How does an antibody grip a surface where charged side chains lie among aromatic and aliphatic ones? It must cover the greasy parts without stripping water from charges that it cannot partner. That is the problem posed by the strands and loops of our target, a GNAT family acetyltransferase from Gammaproteobacteria.

Target sequence: MNIEYRFIDVETDYETCYEFRKDAYFCSFATYQGFETFIEGYKERLLERIHHPDWFYFHLWYGGRIIGQLEFRCFSTLKKTGYLHLIYLAAEYRGMGLAGELERFIAGRLMEKGCQYCLLSVSRSNQRTLIHYAKFGWHYDSPNPKHDTTDFYLRVLSE

Starting antibody Fv: VH: QVQLQQSGAELVKPGASVKLSCKASGYTNPTFFFHWVKQRPGQGLEWIGEILLLGGVTNYNQIFEGKATLTVDKSSTTAYLQLSSLTSEDSAVYYCARTASVTSPMAYWGQGTSVTVSS VL: DIVMTQSPSSLTVTAGEKVTMTCKSSQSLYDEEVDLDLLTWYQQIPGQPPKLLIYWASKRASGVPDRFTGSGSGTDFTLTISSVQAEDLAVYYCQNGLSTPLTFGVGTKLELK

Backbone model:
Amino acid sequence: MNIEYRFIDVETDYETCYEFRKDAYFCSFATYQGFETFIEGYKERLLERIHHPDWFYFHLWYGGRIIGQLEFRCFSTLKKTGYLHLIYLAAEYRGMGLAGELERFIAGRLMEKGCQYCLLSVSRSNQRTLIHYAKFGWHYDSPNPKHDTTDFYLRVLSE
Amino acid sequence: QVQLQQSGAELVKPGASVKLSCKASGYTNPTFFFHWVKQRPGQGLEWIGEILLLGGVTNYNQIFEGKATLTVDKSSTTAYLQLSSLTSEDSAVYYCARTASVTSPMAYWGQGTSVTVSS
Amino acid sequence: DIVMTQSPSSLTVTAGEKVTMTCKSSQSLYDEEVDLDLLTWYQQIPGQPPKLLIYWASKRASGVPDRFTGSGSGTDFTLTISSVQAEDLAVYYCQNGLSTPLTFGVGTKLELK
Repeated sequence: MNIEYRFIDVETDYETCYEFRKDAYFCSFATYQGFETFIEGYKERLLERIHHPDWFYFHLWYGGRIIGQLEFRCFSTLKKTGYLHLIYLAAEYRGMGLAGELERFIAGRLMEKGCQYCLLSVSRSNQRTLIHYAKFGWHYDSPNPKHDTTDFYLRVLSE
Repeated sequence: QVQLQQSGAELVKPGASVKLSCKASGYTNPTFFFHWVKQRPGQGLEWIGEILLLGGVTNYNQIFEGKATLTVDKSSTTAYLQLSSLTSEDSAVYYCARTASVTSPMAYWGQGTSVTVSS
Repeated sequence: DIVMTQSPSSLTVTAGEKVTMTCKSSQSLYDEEVDLDLLTWYQQIPGQPPKLLIYWASKRASGVPDRFTGSGSGTDFTLTISSVQAEDLAVYYCQNGLSTPLTFGVGTKLELK
């Protein structure tokens, strides 16, 4: 499969971003309860951040369609650590072996910015996702003090 | 119980090098830093640098670049501090410390290793 | 580099008195990802290694007595000892936990007389 990574065009494609976030939310929590609060201000944050050199917002394109979305950033001050906010594939493109390519793309972009590590937060009940992260070199770190149902996982980007 | 055991006192001549060790027991997961801290007699604490057990990635205080080298042996969960081109300014107690996780503070401290540089 | 400024340099107090000391960072130590101020306090009794006292500005480490309280946010932090005891004779250090180098303050020395 030949995936094209394009910066998100928020003005044209925001509705796709919204729907992907909504599906990702359900995949993580098995409910839409709380999503309206979660997504509040999302468009405004995208518009503000899309021009920032340390924020990365990509749509994945295949066959003229948007099939996924990446949101991540590099912290220049916090121990050279990146943060993965979203790694998303539309349901029909899951289980096709694309995850490894996405992990390498994210790591490559963060390392170009000088990051050495990456953190993510994931629901401890999302067992399929946890198995997948373990496969790609993510290690359990600690409970997330901000969100009590999630845990931090760490990846060393050069590995 | 996490415990840190540091190597013994060193009496060395100017211009030499010394390699200090810090062995951790009670290991759980590899997502923690070893840190090294210098303290000269009657003075405060100076952060030398850190090394992540997972992957061996280092960060140094720039004033110790060229002076200090941090390494780790994952199989024995042991961190090393090498000090090169020793001078009297390097005479100090050197502490190792360890975090519980990447984002947590230096919760566990070794007993310190005294280094004396004399002619 | 984040500069950590502690005040006063030393305190002499009578046992049972309340003690307050301050730590000011040259930059905010607030981390949005964890919603915490990454300021750490250590106690160093003469002849001993430093001991973790307070982390995340206000959380007491395991085994630390209730008389020790950390407070503050952003750039301004305070360590309070509500009723000083003889075993509290030590130097107290604050440390930046946000970004490397993880700098220490010069310390506040607590003496009992």

All structures and effects here come from a computer's assessment of a predicted interface, not from measurement. Numbering is sequential along each chain; antibody residues are marked VH or VL, and the rest are the target's. Each round modifies the incumbent, the best design so far.

Q: What does VL T100Y, in CDR-L3, do to the starting design?

A: It gives a far better predicted binder, which becomes the incumbent. Threonine only grazes the target's Lys79, whereas tyrosine lies against both Lys79 and Lys80. Lysine has a long hydrocarbon stem, and a broad ring probably covers it better. Contacts also shift across VH, so the benefit may not be wholly local.

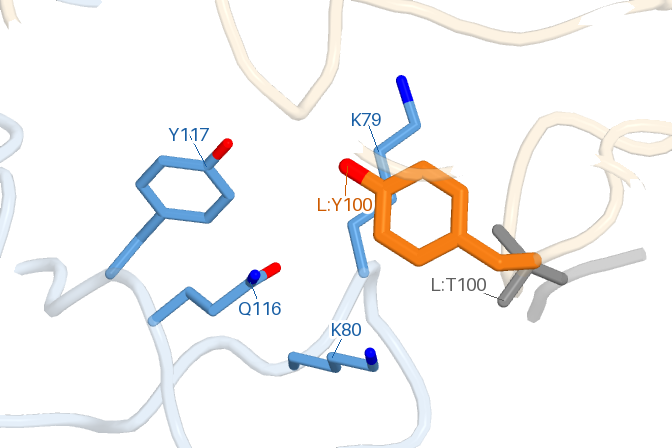
VL T100Y beside Lys79 and Lys80, with the old side chain gray, the new one orange and target residues blue. In every panel, a dashed line is a polar contact in that particular model; the text counts only contacts that most of the models share.

Q: What happens when VL E33D shortens an acid in CDR-L1?

A: The predicted effect is negative, and glutamate stays. Aspartate retains the salt bridge to Arg73 and the hydrogen bond to His85, but loses its packing against His85. Nearby, VL Asp31 and VL Glu32 lose hydrogen bonds to Tyr83 and Lys146, respectively. With charge unchanged, reach seems to be what matters.

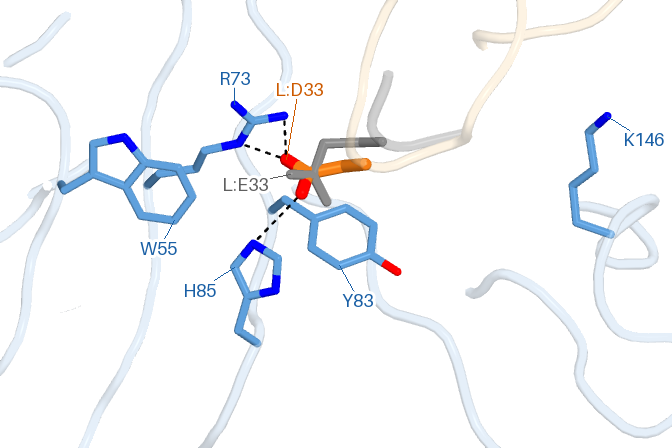
VL E33D with Arg73, Tyr83 and His85.

Q: How about VH G55Y in CDR-H2, VH S101E in CDR-H3 and VL Y100E together?

A: The set is predicted to be severely deleterious and is dropped. In the incumbent, the glycine has no stable contact, the serine hydrogen-bonds to Asp141, and the tyrosine covers the two lysines. The variant cannot be placed reliably on the target, so its contacts are unknown. Losing the ring and putting an acid beside Asp141 are both plausible costs.

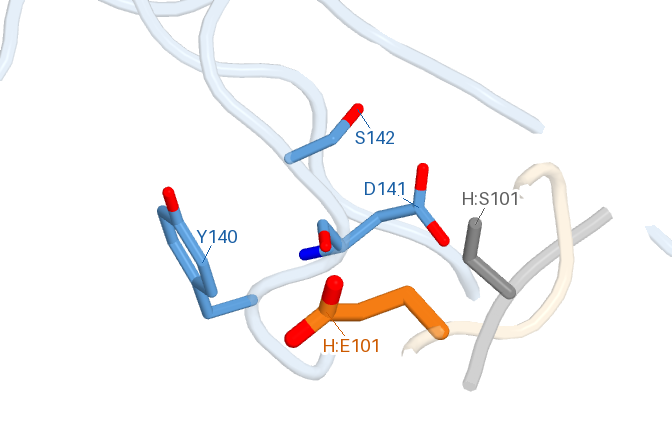
VH S101E with Tyr140, Asp141 and Ser142.

Q: VL L98H puts a polar ring into CDR-L3. What follows?

A: It is computed to be unfavorable, so leucine remains. Both residues touch Thr77 and share a main-chain hydrogen bond with Lys79. Histidine adds a hydrogen bond to the Thr77 backbone but gives up contact with Leu78, as does VL Val34. Nonpolar cover for Leu78 may be worth more than the added polar bonds.

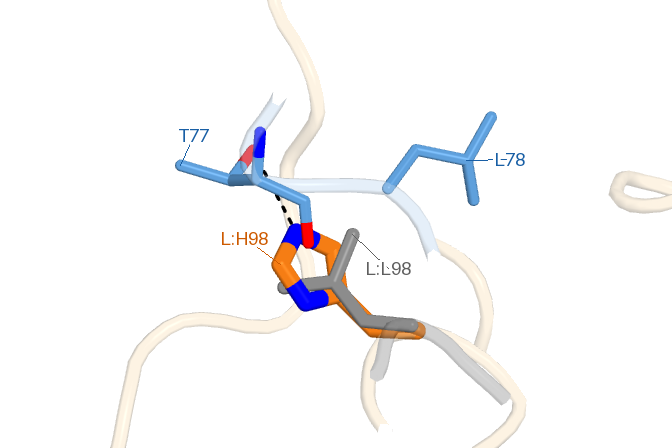
VL L98H beside Thr77 and Leu78.

Q: And VH P30S, in CDR-H1?

A: This substitution is predicted to be neutral and is not kept. Proline rests against His139, while serine finds no lasting partner, suggesting that this contact contributes little.

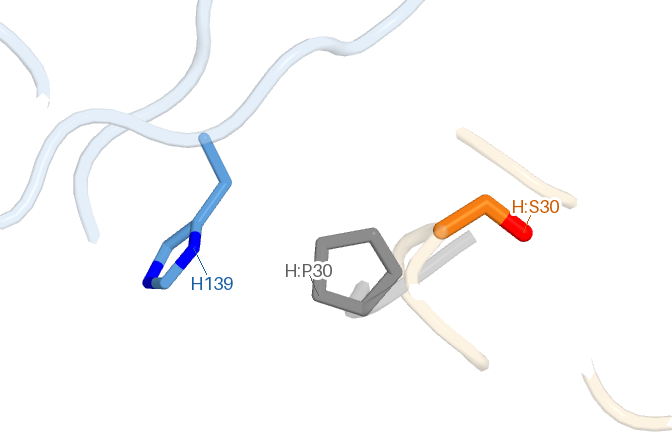
VH P30S near His139.

Q: Suppose VH T103I, in CDR-H3, comes with VL E33D and VL Y100V?

A: The result is a poorer predicted binder, and the incumbent stands. Isoleucine trades threonine's hydrogen bond to Asp141 for contact with Leu78, Pro145 and Phe152. Aspartate keeps the Arg73 bridge and gains Ser76, but again loses packing on His85. Valine merely brushes Lys79, where tyrosine covers both lysines. The aspartate is unfavorable alone and the lost ring probably hurts too, so we cannot judge the isoleucine here.

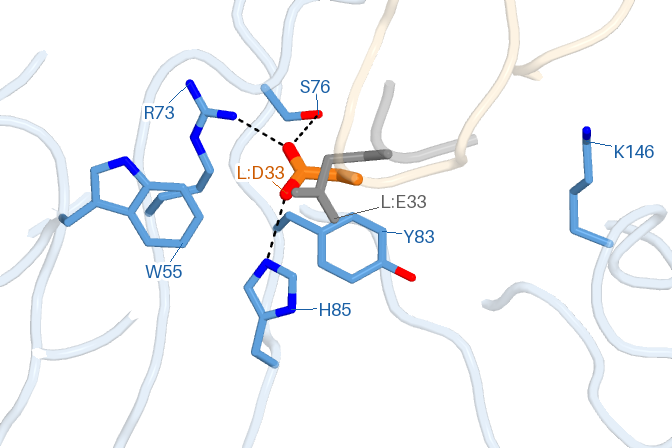
VL E33D with Arg73, Ser76, Tyr83 and His85.

Q: VH V102I adds one carbon to CDR-H3. What is its effect?

A: It is predicted to be beneficial and is carried forward. Valine already meets Tyr117, Leu119 and Leu154 on the strands, with its backbone hydrogen-bonded to Lys79. Isoleucine keeps all this, adds packing against Lys79 and Asp141, and bonds to Asp141 through its backbone. It probably fills the space more completely. Elsewhere, VH Glu50 gains a salt bridge to Lys79, while VH Ser101 and VH Thr103 lose their hydrogen bonds to Asp141.

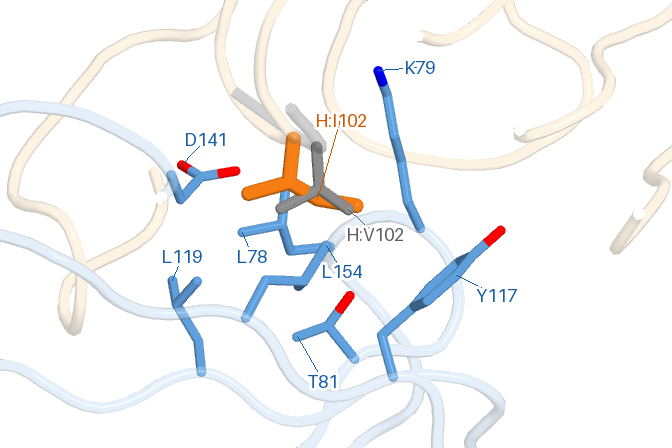
VH V102I among Lys79, Tyr117, Leu119, Asp141 and Leu154.

Q: What do VL D31V, D35G and L36M do together in CDR-L1?

A: Their predicted effect is negative, and none is retained. Valine lacks aspartate's hydrogen bond to Tyr83 and scarcely reaches Leu78. Glycine nearly abandons Lys146, while methionine meets Pro145 as leucine does. The salt bridges from VL Glu32 to Arg73 and VH Glu50 to Lys79 also vanish. Removing two acids near basic residues may be the cost, but no single substitution can be blamed.

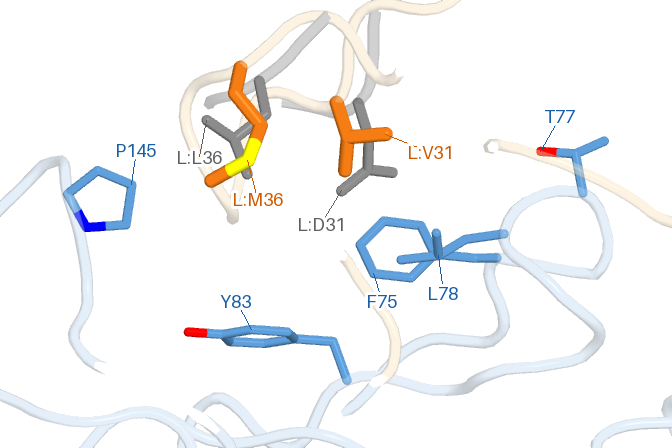
VL D31V and L36M with Leu78, Tyr83 and Pro145.

Q: Now take VH A100D and VH T103I in CDR-H3, with VL L38F in CDR-L1. How do they fare?

A: The combination is computed to be favorable, and all three join the incumbent. Threonine by now only skims Leu78 and Ser142, whereas isoleucine settles against Ser142, Pro145 and Phe152. Phenylalanine makes firm contact with Leu78, which leucine hardly reaches. Aspartate, like alanine, has only a marginal contact with Asp141. VL Trp56 also gains Pro145. Fuller nonpolar packing is a likely explanation, though the credit belongs to the set.

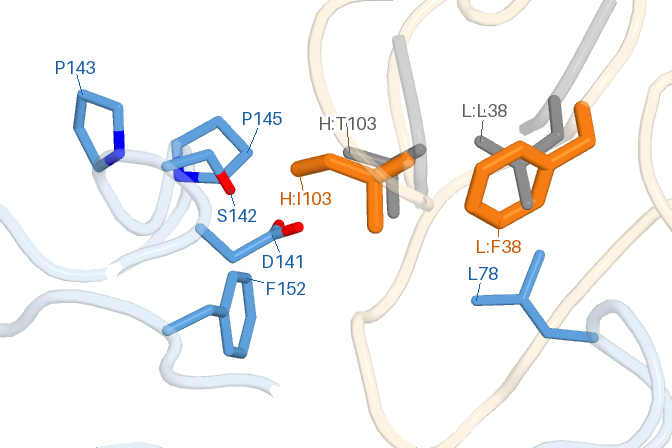
VH T103I and VL L38F with Leu78, Ser142, Pro145 and Phe152.

Q: What if VH V57T swaps a methyl for a hydroxyl in CDR-H2?

A: It is predicted to be harmless, but brings no gain, so valine stays. Both side chains lean on Tyr117, and their similar branched shapes apparently serve equally well.

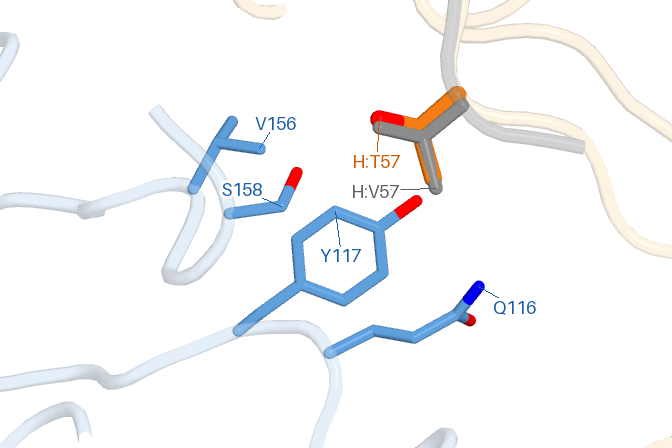
VH V57T near Gln116 and Tyr117.

Q: VH I103Y brings a ring into CDR-H3. What would you expect?

A: The variant is a far poorer predicted binder, and isoleucine stays. Tyrosine keeps Ser142, Pro145 and Phe152, even adding hydrogen bonds to Ser142 and the Pro143 backbone. However, VH Ile102 loses Leu154, and VL Asp35 loses its backbone bond to Lys146. The ring may be too bulky to let its neighbors seat properly.

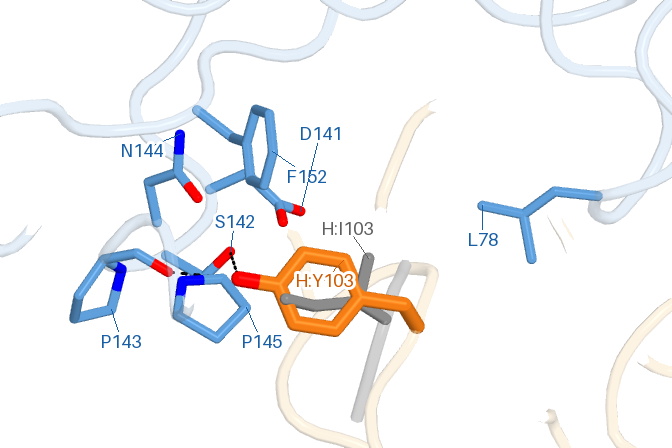
VH I103Y with Ser142, Pro143, Pro145 and Phe152.

Q: How does VL L102S, in CDR-L3, compare with the incumbent?

A: The predicted effect is negligible, and the incumbent is unchanged. Leucine touches Lys79 and serine makes no consistent contact. Other antibody residues still surround that lysine, which may make this one dispensable.

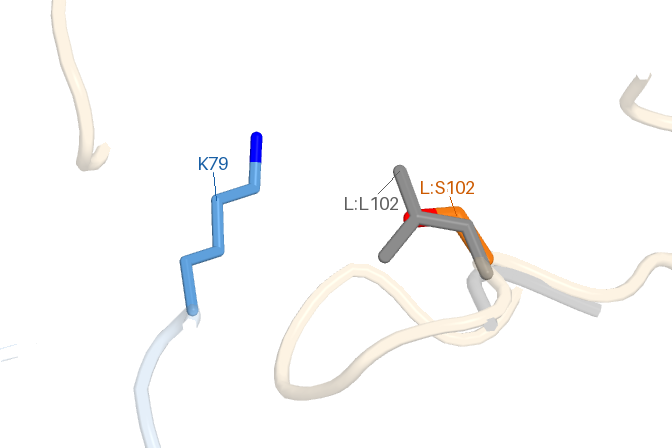
VL L102S beside Lys79.

Q: VL D37N removes a charge from CDR-L1. Does it matter?

A: It is predicted to be neutral and is not adopted. Neither residue engages the target steadily, so this charge seems unimportant. The backbone bond from VL Asp35 to Lys146 disappears without evident cost.

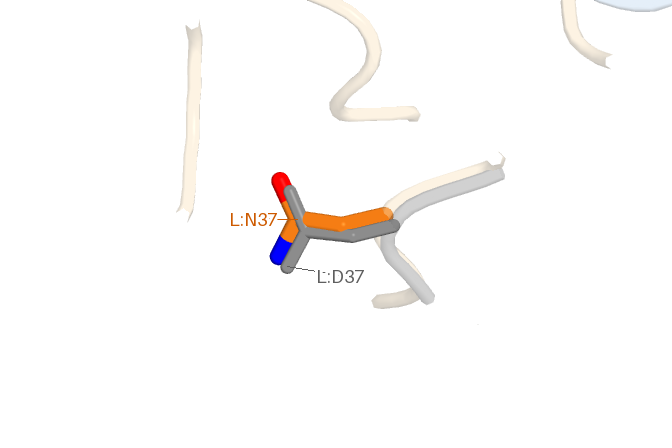
VL D37N, with no target residue near enough to draw.

Q: What comes of VH E50D in CDR-H2, VH S101L in CDR-H3 and VL G97K in CDR-L3?

A: Together they are predicted to be very harmful, and they are discarded. The shortened acid loses its salt bridge to Lys79. The new lysine puts a positive charge near that same residue, which glycine only grazes. Leucine lies against Asp141, as serine does. Replacing attraction with repulsion at Lys79 is a likely cause, although the substitutions are not tested separately.

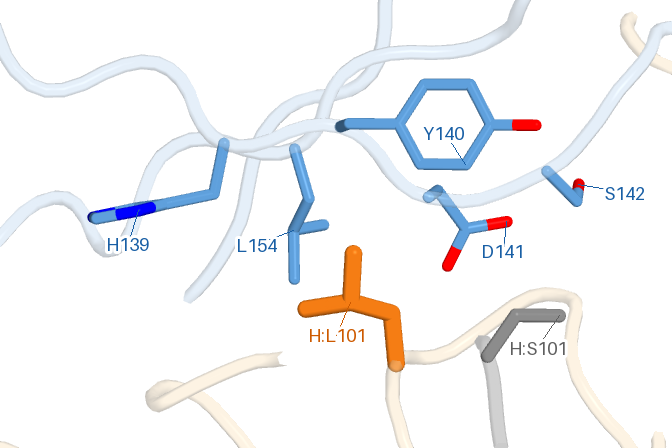
VH S101L with Tyr140, Asp141 and Ser142.

Q: And if VH F33Y adds a hydroxyl in CDR-H1?

A: It is computed to be neither favorable nor unfavorable, so phenylalanine remains. Phenylalanine sits against Tyr117, while tyrosine only brushes Tyr117 and Leu154. The contacts do not explain why the looser fit is tolerated.

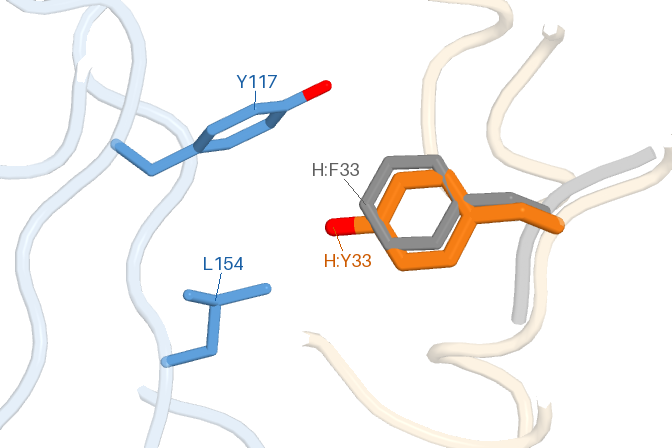
VH F33Y with Tyr117 and Leu154.

The best design overall emerges from round nine and is a far better predicted binder than the start, with a confidently modelled interface. It carries VH A100D, V102I and T103I, plus VL L38F and T100Y.

Final sequence: VH: QVQLQQSGAELVKPGASVKLSCKASGYTNPTFFFHWVKQRPGQGLEWIGEILLLGGVTNYNQIFEGKATLTVDKSSTTAYLQLSSLTSEDSAVYYCARTDSIISPMAYWGQGTSVTVSS VL: DIVMTQSPSSLTVTAGEKVTMTCKSSQSLYDEEVDLDFLTWYQQIPGQPPKLLIYWASKRASGVPDRFTGSGSGTDFTLTISSVQAEDLAVYYCQNGLSYPLTFGVGTKLELK

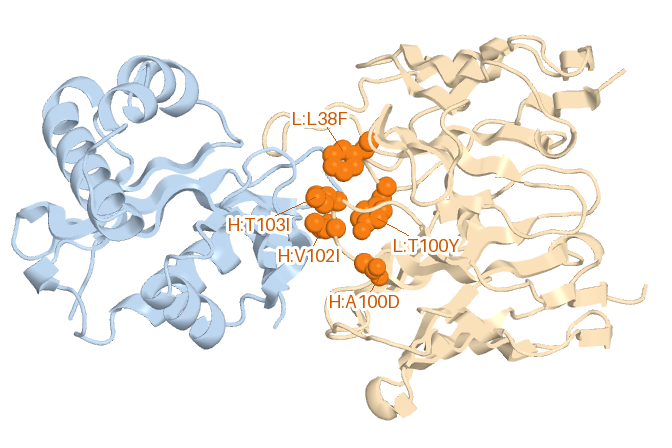
The final complex, with the target pale blue, the antibody pale orange and side chains that differ from the start as orange spheres.

What, then, does this target want? The predictions favor well-fitted hydrophobic side chains in the two CDR3 loops. The clearest cases are tyrosine at VL 100 across Lys79 and Lys80, isoleucine at VH 102 against Tyr117, Leu119 and Leu154, and leucine at VL 98 on Leu78. Isoleucine at VH 103, against Pro145 and Phe152, and phenylalanine at VL 38, on Leu78, fit the pattern, though their gain is seen only in combination.

Around this core, the predictions favor acids long enough to reach their partners: glutamate at VL 33 for Arg73 and His85, and probably at VH 50 for Lys79. They argue against tyrosine at VH 103 and histidine at VL 98, despite the extra hydrogen bonds. Less certainly, since the evidence comes from combined substitutions, they also argue against removing the acids at VL 31 and VL 35, placing glutamate at VH 101 beside Asp141, or bringing a positive charge close to Lys79.